# Fitting a minibinder to nitrogen regulatory protein P-II

The surface that this binder covers on nitrogen regulatory protein P-II is a largely hydrophobic stretch of β-strands, bordered by loops and part of a helix. The 89-residue minibinder meets it with two helices, a short strand and connecting loops.

Target sequence: MRNPSLIVSIVRKGWGDTVLEASMKAGATGGTVLLGRGVGVNEKDSIFGIPIEPEKEIVLTLTHENQNEVILQEIIRVAELNKPGRGLAFVVPIEKVVGVPHIAGEGPR

Starting binder sequence: SEKEKKKALEKLKKELEKIKNTNDLDALLKFADKFQEVIFKYLGPSPNKEDMDVKPNNPIEIESGKFTKEQVFEIIVKGFKSLLDQLLQ

Modelled complex:
Amino acid sequence: MRNPSLIVSIVRKGWGDTVLEASMKAGATGGTVLLGRGVGVNEKDSIFGIPIEPEKEIVLTLTHENQNEVILQEIIRVAELNKPGRGLAFVVPIEKVVGVPHIAGEGPR
Amino acid sequence: SEKEKKKALEKLKKELEKIKNTNDLDALLKFADKFQEVIFKYLGPSPNKEDMDVKPNNPIEIESGKFTKEQVFEIIVKGFKSLLDQLLQ
Repeated sequence: MRNPSLIVSIVRKGWGDTVLEASMKAGATGGTVLLGRGVGVNEKDSIFGIPIEPEKEIVLTLTHENQNEVILQEIIRVAELNKPGRGLAFVVPIEKVVGVPHIAGEGPR
Repeated sequence: SEKEKKKALEKLKKELEKIKNTNDLDALLKFADKFQEVIFKYLGPSPNKEDMDVKPNNPIEIESGKFTKEQVFEIIVKGFKSLLDQLLQ
């Protein structure tokens, strides 16, 4: 049965595209990487007089529930999530969407 | 110990409550670091998949299309809340 699911991956700066690529190769339906520019950047410089880069990147991976084990293992492997300080990932089930047929289907660039 | 694990998880739950209404994604991502440290300490370096899998009775509704920062914040907050509730019982 097609049960949509979302894998949320919070990984180190610079690893979001790697996670997305690995998840797509493992069969994910789609995904997106949130660029860190809009996250944590405040006043262009202001907190310390130094531009602040976001420390994390967020990858949202759209999957079917039966793919989650394989895709999650690939994410864990490439982002090294079994090591302390490398981030985390978790799987959230999605209720059947009604009236919104546009499930994010980002293809590869 | 189990008692220390639950105490640490309850502390995380209280911290999440403080940030859940802020729409401050940086604060939420720093919370994620604390969450990961607690999980690593009490569940081990390779926590079971079951511990990090939100159960089907806690589904999240998602609008299709582009995710706004507010939607991403909400998704992550709800995910952490569900995981904490599951880990606490």

Every structure and effect on binding described here is a computed estimate, plausible perhaps, but never measured. Each step makes a mutation in the running best and is judged against that design.

## Step 1: p.Pro59Ala

Binder Pro59 sits in a loop against target Pro93 and Glu95. What does alanine do here?

Result: The mutation is expected to help and is carried forward. Ala59 keeps both contacts, and nearby binder residues gain contacts with target Val91, Lys96 and Val97, although binder Val72 leaves target Leu34. Removing the proline ring may let the adjoining strand settle more closely.

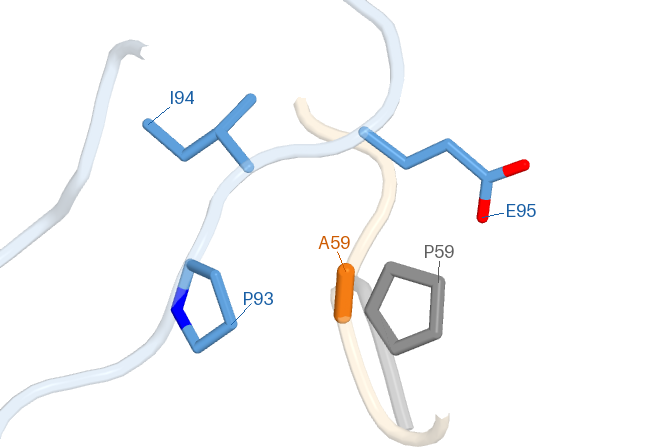
The p.Pro59Ala site with target Pro93, Ile94 and Glu95, showing the old side chain in gray, the new one in orange and target residues in blue. The close-ups each come from a single predicted structure, whose polar contacts are dashed; a bond that most other predictions lack is treated as absent in the text.

## Step 2: p.Met52Ile

Binder loop residue Met52 rests on target Phe90 and shares a backbone hydrogen bond with target Val91. How does isoleucine compare?

Result: It is expected to hurt badly, so methionine stays. Ile52 only grazes the target, and binder positions 52 and 54 both lose their backbone bonds to target Val91. Branching close to the backbone probably pushes this loop out of alignment.

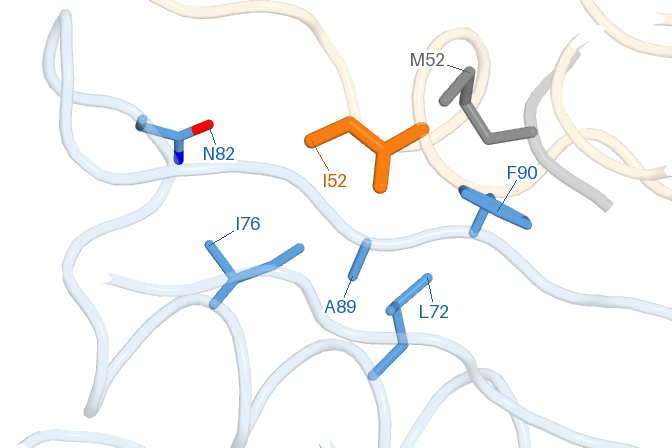
The p.Met52Ile site with target Leu72, Asn82, Ala89 and Phe90.

## Step 3: p.Leu25Met

Leu25, in the binder's second helix, touches target Ile58. What follows from a longer, more flexible methionine?

Result: Little change is expected, and leucine is retained. Met25 still touches Ile58, while the binder shifts and its Asp26 forms a salt bridge with target Arg37. The added contacts bring no clear advantage.

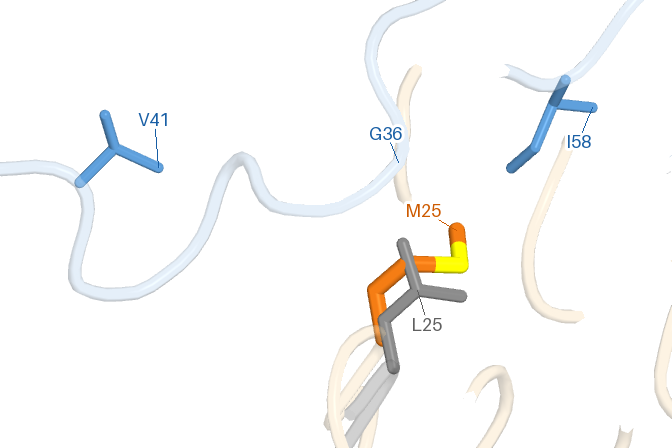
The p.Leu25Met site with target Gly36, Val41 and Ile58.

## Step 4: p.Ile62Val

Binder strand residue Ile62 lies against target Ile94 and Val97 and makes backbone hydrogen bonds with target Lys96 and Val98. Does shortening it to valine matter?

Result: The mutation is expected to be neutral and is set aside. Val62 loses Val97 but keeps Ile94 and the backbone bonds, which apparently suffice.

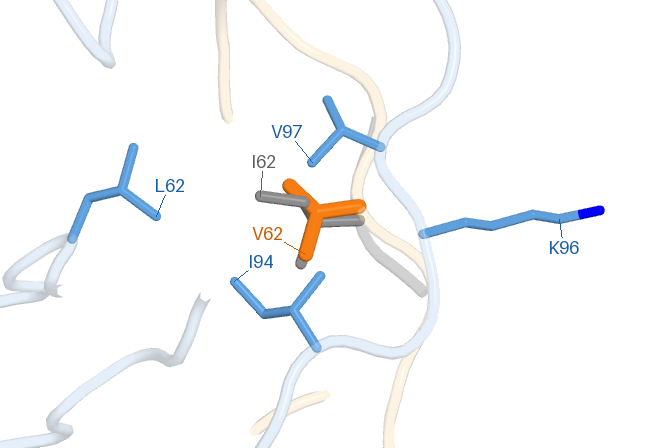
The p.Ile62Val site with target Ile94, Lys96 and Val97.

## Step 5: p.Gln36Lys

From the second helix, binder Gln36 hydrogen-bonds to the backbone of target Gly85 and touches target Leu88. What happens with a positively charged lysine?

Result: Lysine is expected to help and joins the running best. It keeps Leu88, lies against target Gly87, and trades the Gly85 bond for bonds to the target backbone at Leu81, Lys83 and Gly87. Its ammonium group probably suits the carbonyl oxygens of this loop.

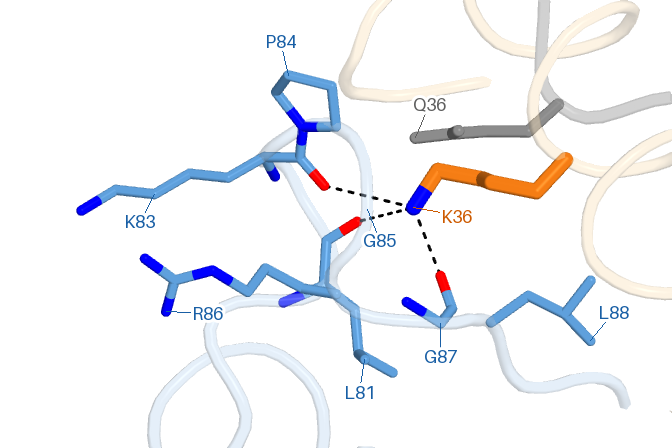
The p.Gln36Lys site with target Leu81, Lys83, Gly85, Gly87 and Leu88.

## Step 6: p.Asp53Tyr

Binder loop residue Asp53 contacts target Val91. How does the design fare with a large aromatic side chain there?

Result: The change is expected to help, and it is kept. Tyr53 holds on to Val91 and reaches Asn68 and Leu72 on the target helix, although binder Lys36 loses its bond to target Lys83. The ring likely covers this partly hydrophobic patch better than a short, charged group.

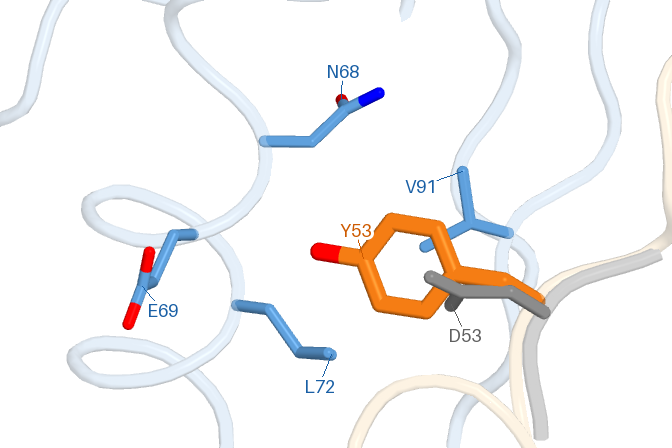
The p.Asp53Tyr site with target Asn68, Glu69, Leu72 and Val91.

## Step 7: p.Glu61Pro

Glu61, on the binder's strand, lies against target Lys96 and Val98. What is the effect of proline?

Result: It is expected neither to help nor to hurt, and glutamate remains. Pro61 merely brushes target Glu95, and neighbouring binder Ile62 loses its backbone bond to Lys96 and its contact with target Val97. The contacts do not explain why these losses are tolerated.

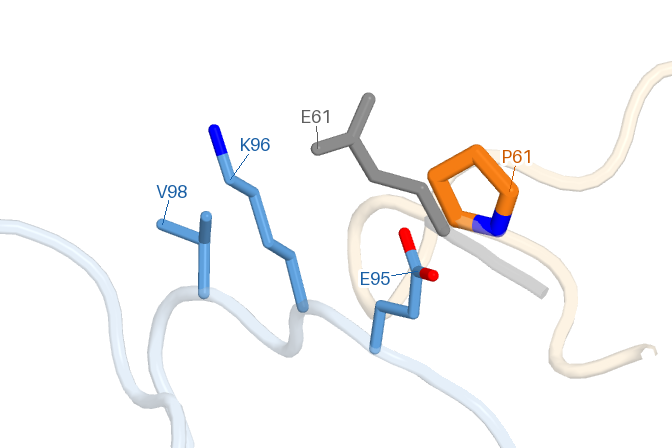
The p.Glu61Pro site with target Glu95, Lys96 and Val98.

## Step 8: p.Phe67Ile

Binder loop residue Phe67 leans on target Leu60. What if isoleucine takes its place?

Result: No real difference is expected, so the running best stands. Ile67 also reaches Leu60, suggesting that this hydrophobic contact does not require a ring.

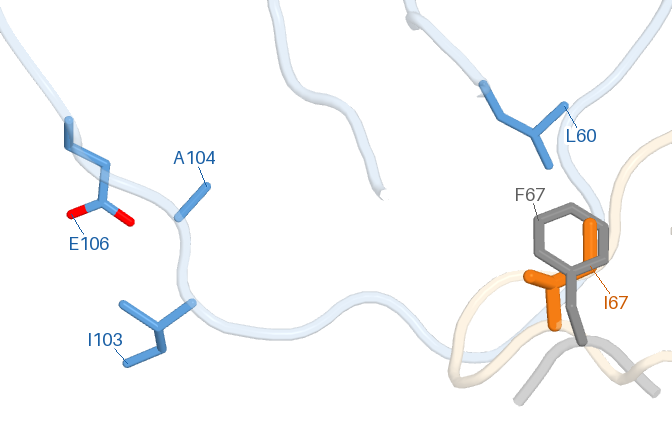
The p.Phe67Ile site with target Leu60, Ile103 and Ala104.

## Step 9: p.Val54Trp

Binder loop residue Val54 touches target Val92 and Pro93 and forms a backbone hydrogen bond with target Val91. What does the larger tryptophan do?

Result: This mutation is expected to hurt severely and is dropped. Trp54 contacts target Phe90, Val91 and Val92, but both it and binder Met52 lose their backbone bonds to Val91. Its bulk probably levers the loop's backbone away from the target strand.

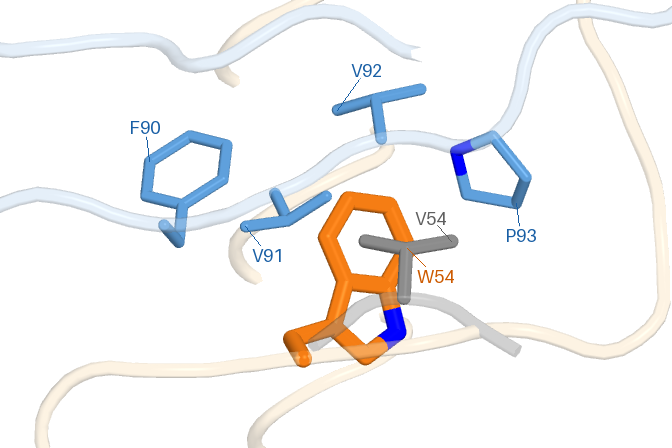
The p.Val54Trp site with target Phe90, Val91, Val92 and Pro93.

## Step 10: p.Ile62Val

Binder Ile62 still touches target Ile94 and Val97 and pairs with the target backbone at Lys96 and Val98. How does valine fare now that the binder carries Lys36 and Tyr53?

Result: Again the expected effect is negligible, and isoleucine stays. Val62 gives up Val97 while keeping its other partners, so the extra carbon seems to contribute little.

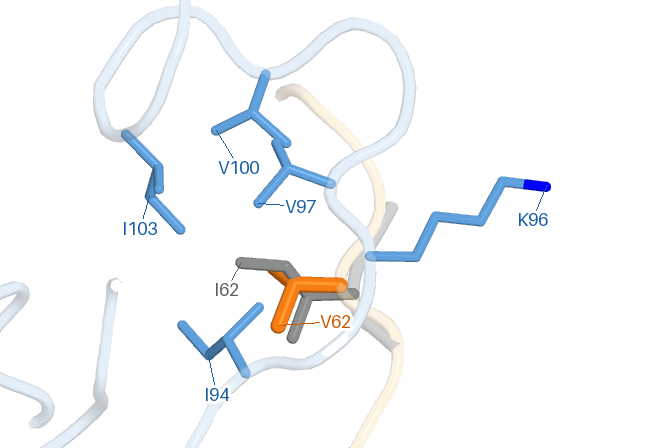
The p.Ile62Val site with target Ile94, Lys96, Val97 and Val100.

## Step 11: p.Leu25Ile

Binder Leu25 now contacts target Gly36 as well as Ile58. What comes of swapping it for its isomer, isoleucine?

Result: Predicted binding is about the same, and the swap is not adopted. Ile25 has no consistent partner, and binder Leu29 also loses Gly36. Together with step 3, this suggests that position 25 carries little of the interface.

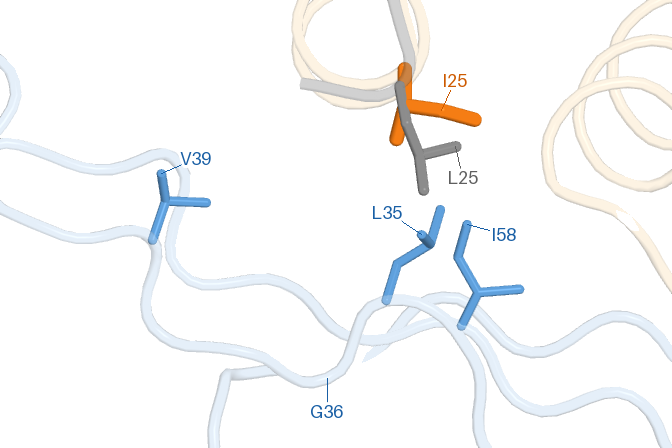
The p.Leu25Ile site with target Leu35, Gly36 and Ile58.

## Step 12: p.Lys69Arg

Lys69, in the binder's third helix, makes no lasting contact with the target. Does arginine alter the picture?

Result: It is expected to make little difference, so lysine remains. Arg69 hydrogen-bonds to the backbone of target Leu35, but this may simply replace a comparable bond to water.

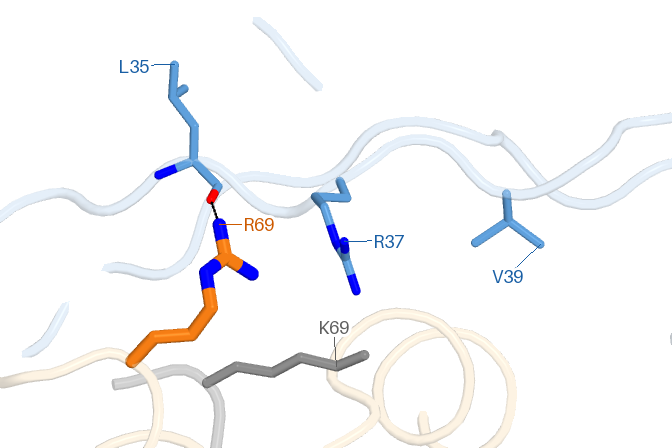
The p.Lys69Arg site with target Leu35, Arg37 and Val39.

## Step 13: p.Ile76Leu

Binder Ile76, also in the third helix, sits against target Val8 and Ile58. How does leucine perform?

Result: Neither gain nor loss is expected, and the running best is unchanged. Leu76 contacts target Phe90 instead, so one hydrophobic contact apparently substitutes for another.

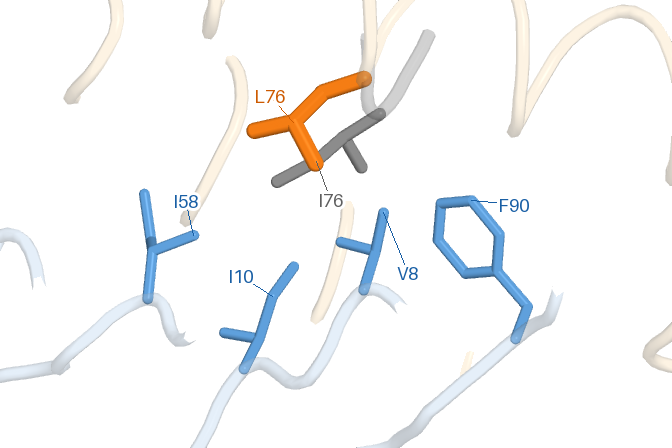
The p.Ile76Leu site with target Val8, Ile10, Ile58 and Phe90.

## Step 14: p.Ser64Gly

Binder loop residue Ser64 uses both its backbone and its side chain to hydrogen-bond with the backbone of target Val98. What happens with glycine?

Result: The expected outcome is a draw, and serine is kept. Gly64 has no persistent target contact, suggesting that these bonds beyond the binder's strand are dispensable.

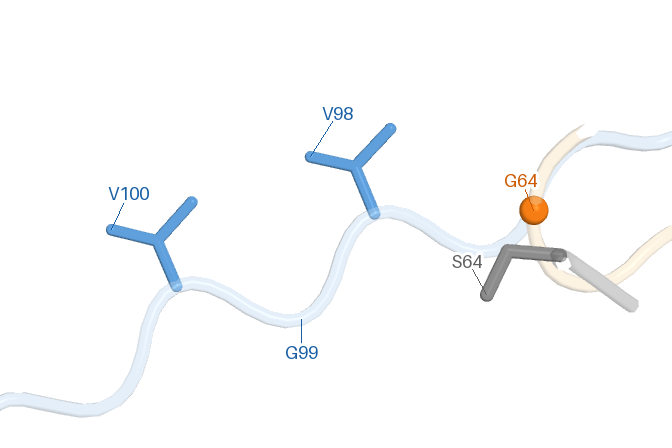
The p.Ser64Gly site with target Val98, Gly99 and Val100.

## Step 15: p.Lys30Asn

Lys30, in the binder's second helix, has no regular partner on the target. Does an uncharged asparagine matter?

Result: Binding is expected to stay much as it is, and lysine is retained. Asn30 does not engage the target either, which probably explains the indifference.

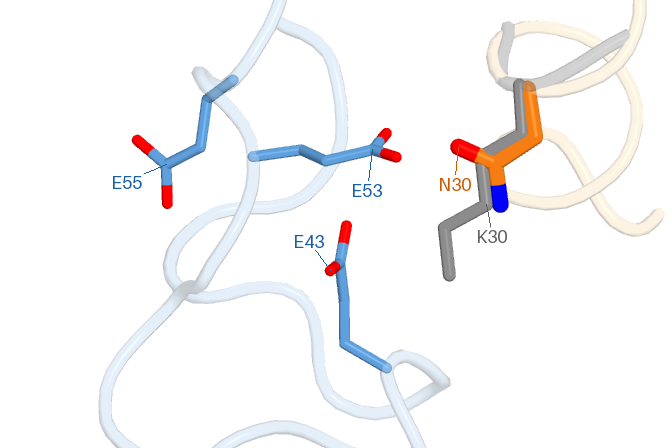
The p.Lys30Asn site with target Glu43, Glu53 and Glu55.

## Step 16: p.Lys66Phe

Binder loop residue Lys66 forms no stable contact with the target. What does a hydrophobic phenylalanine do there?

Result: No appreciable effect is expected, and the mutation is left out. Phe66 likewise finds no steady partner, so its ring presumably adds little buried surface.

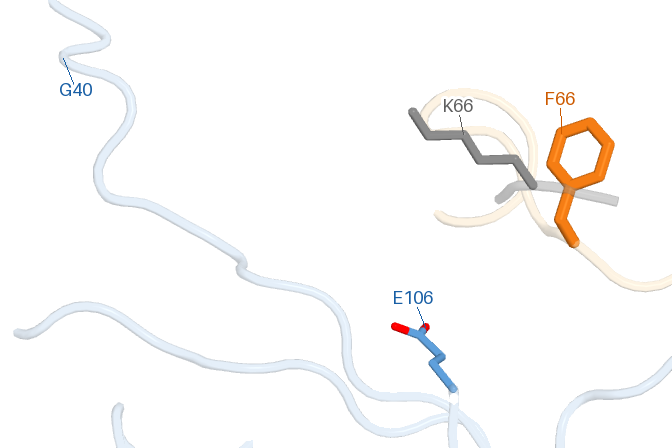
The p.Lys66Phe site with target Gly40 and Glu106.

## The overall best design

The best design carries p.Gln36Lys + p.Asp53Tyr + p.Pro59Ala. It is predicted to be far better than the starting binder, and its interface is modelled with confidence.

Final binder sequence: SEKEKKKALEKLKKELEKIKNTNDLDALLKFADKFKEVIFKYLGPSPNKEDMYVKPNNAIEIESGKFTKEQVFEIIVKGFKSLLDQLLQ

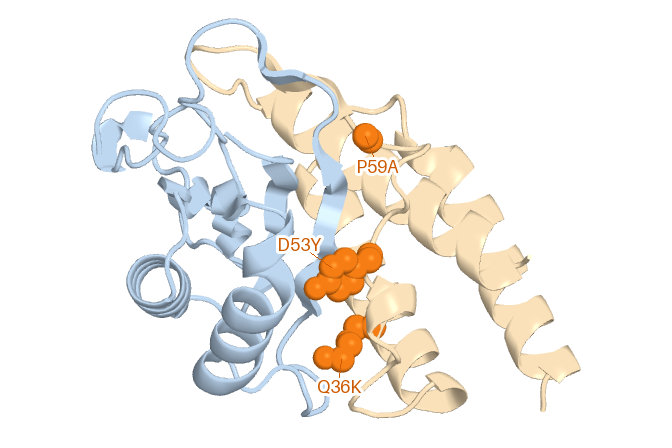
The whole final complex, with the target in pale blue, the binder in pale orange and the side chains that differ from the start as orange spheres.

## What this target wants from a binder

The predictions favor backbone pairing along the target from Val91 to Val98. The bonds from binder positions 52 and 54 to target Val91 appear most important, since both large setbacks lose them. Flexible methionine suits position 52 and compact valine suits 54. Binder Ile60 and Ile62 continue the pairing, with valine tolerated at 62.

Around this segment, the predictions favor alanine over proline at binder position 59, tyrosine at 53 to cover target Leu72 and Val91, and lysine at 36 to bond with the target backbone at Leu81 and Gly87.

Hydrophobic binder residues, including Leu29, Val72, Ile75, Ile76, Phe80 and Leu83, cover the target's strands in the model, although among these only position 76 is varied. Similar hydrophobic residues are interchangeable at binder positions 25, 67 and 76, and the mutations at 30, 66 and 69 offer no predicted gain.

The changes to avoid are β-branched isoleucine at binder position 52, bulky tryptophan at 54 and, by inference, anything else that disturbs backbone pairing with target Val91.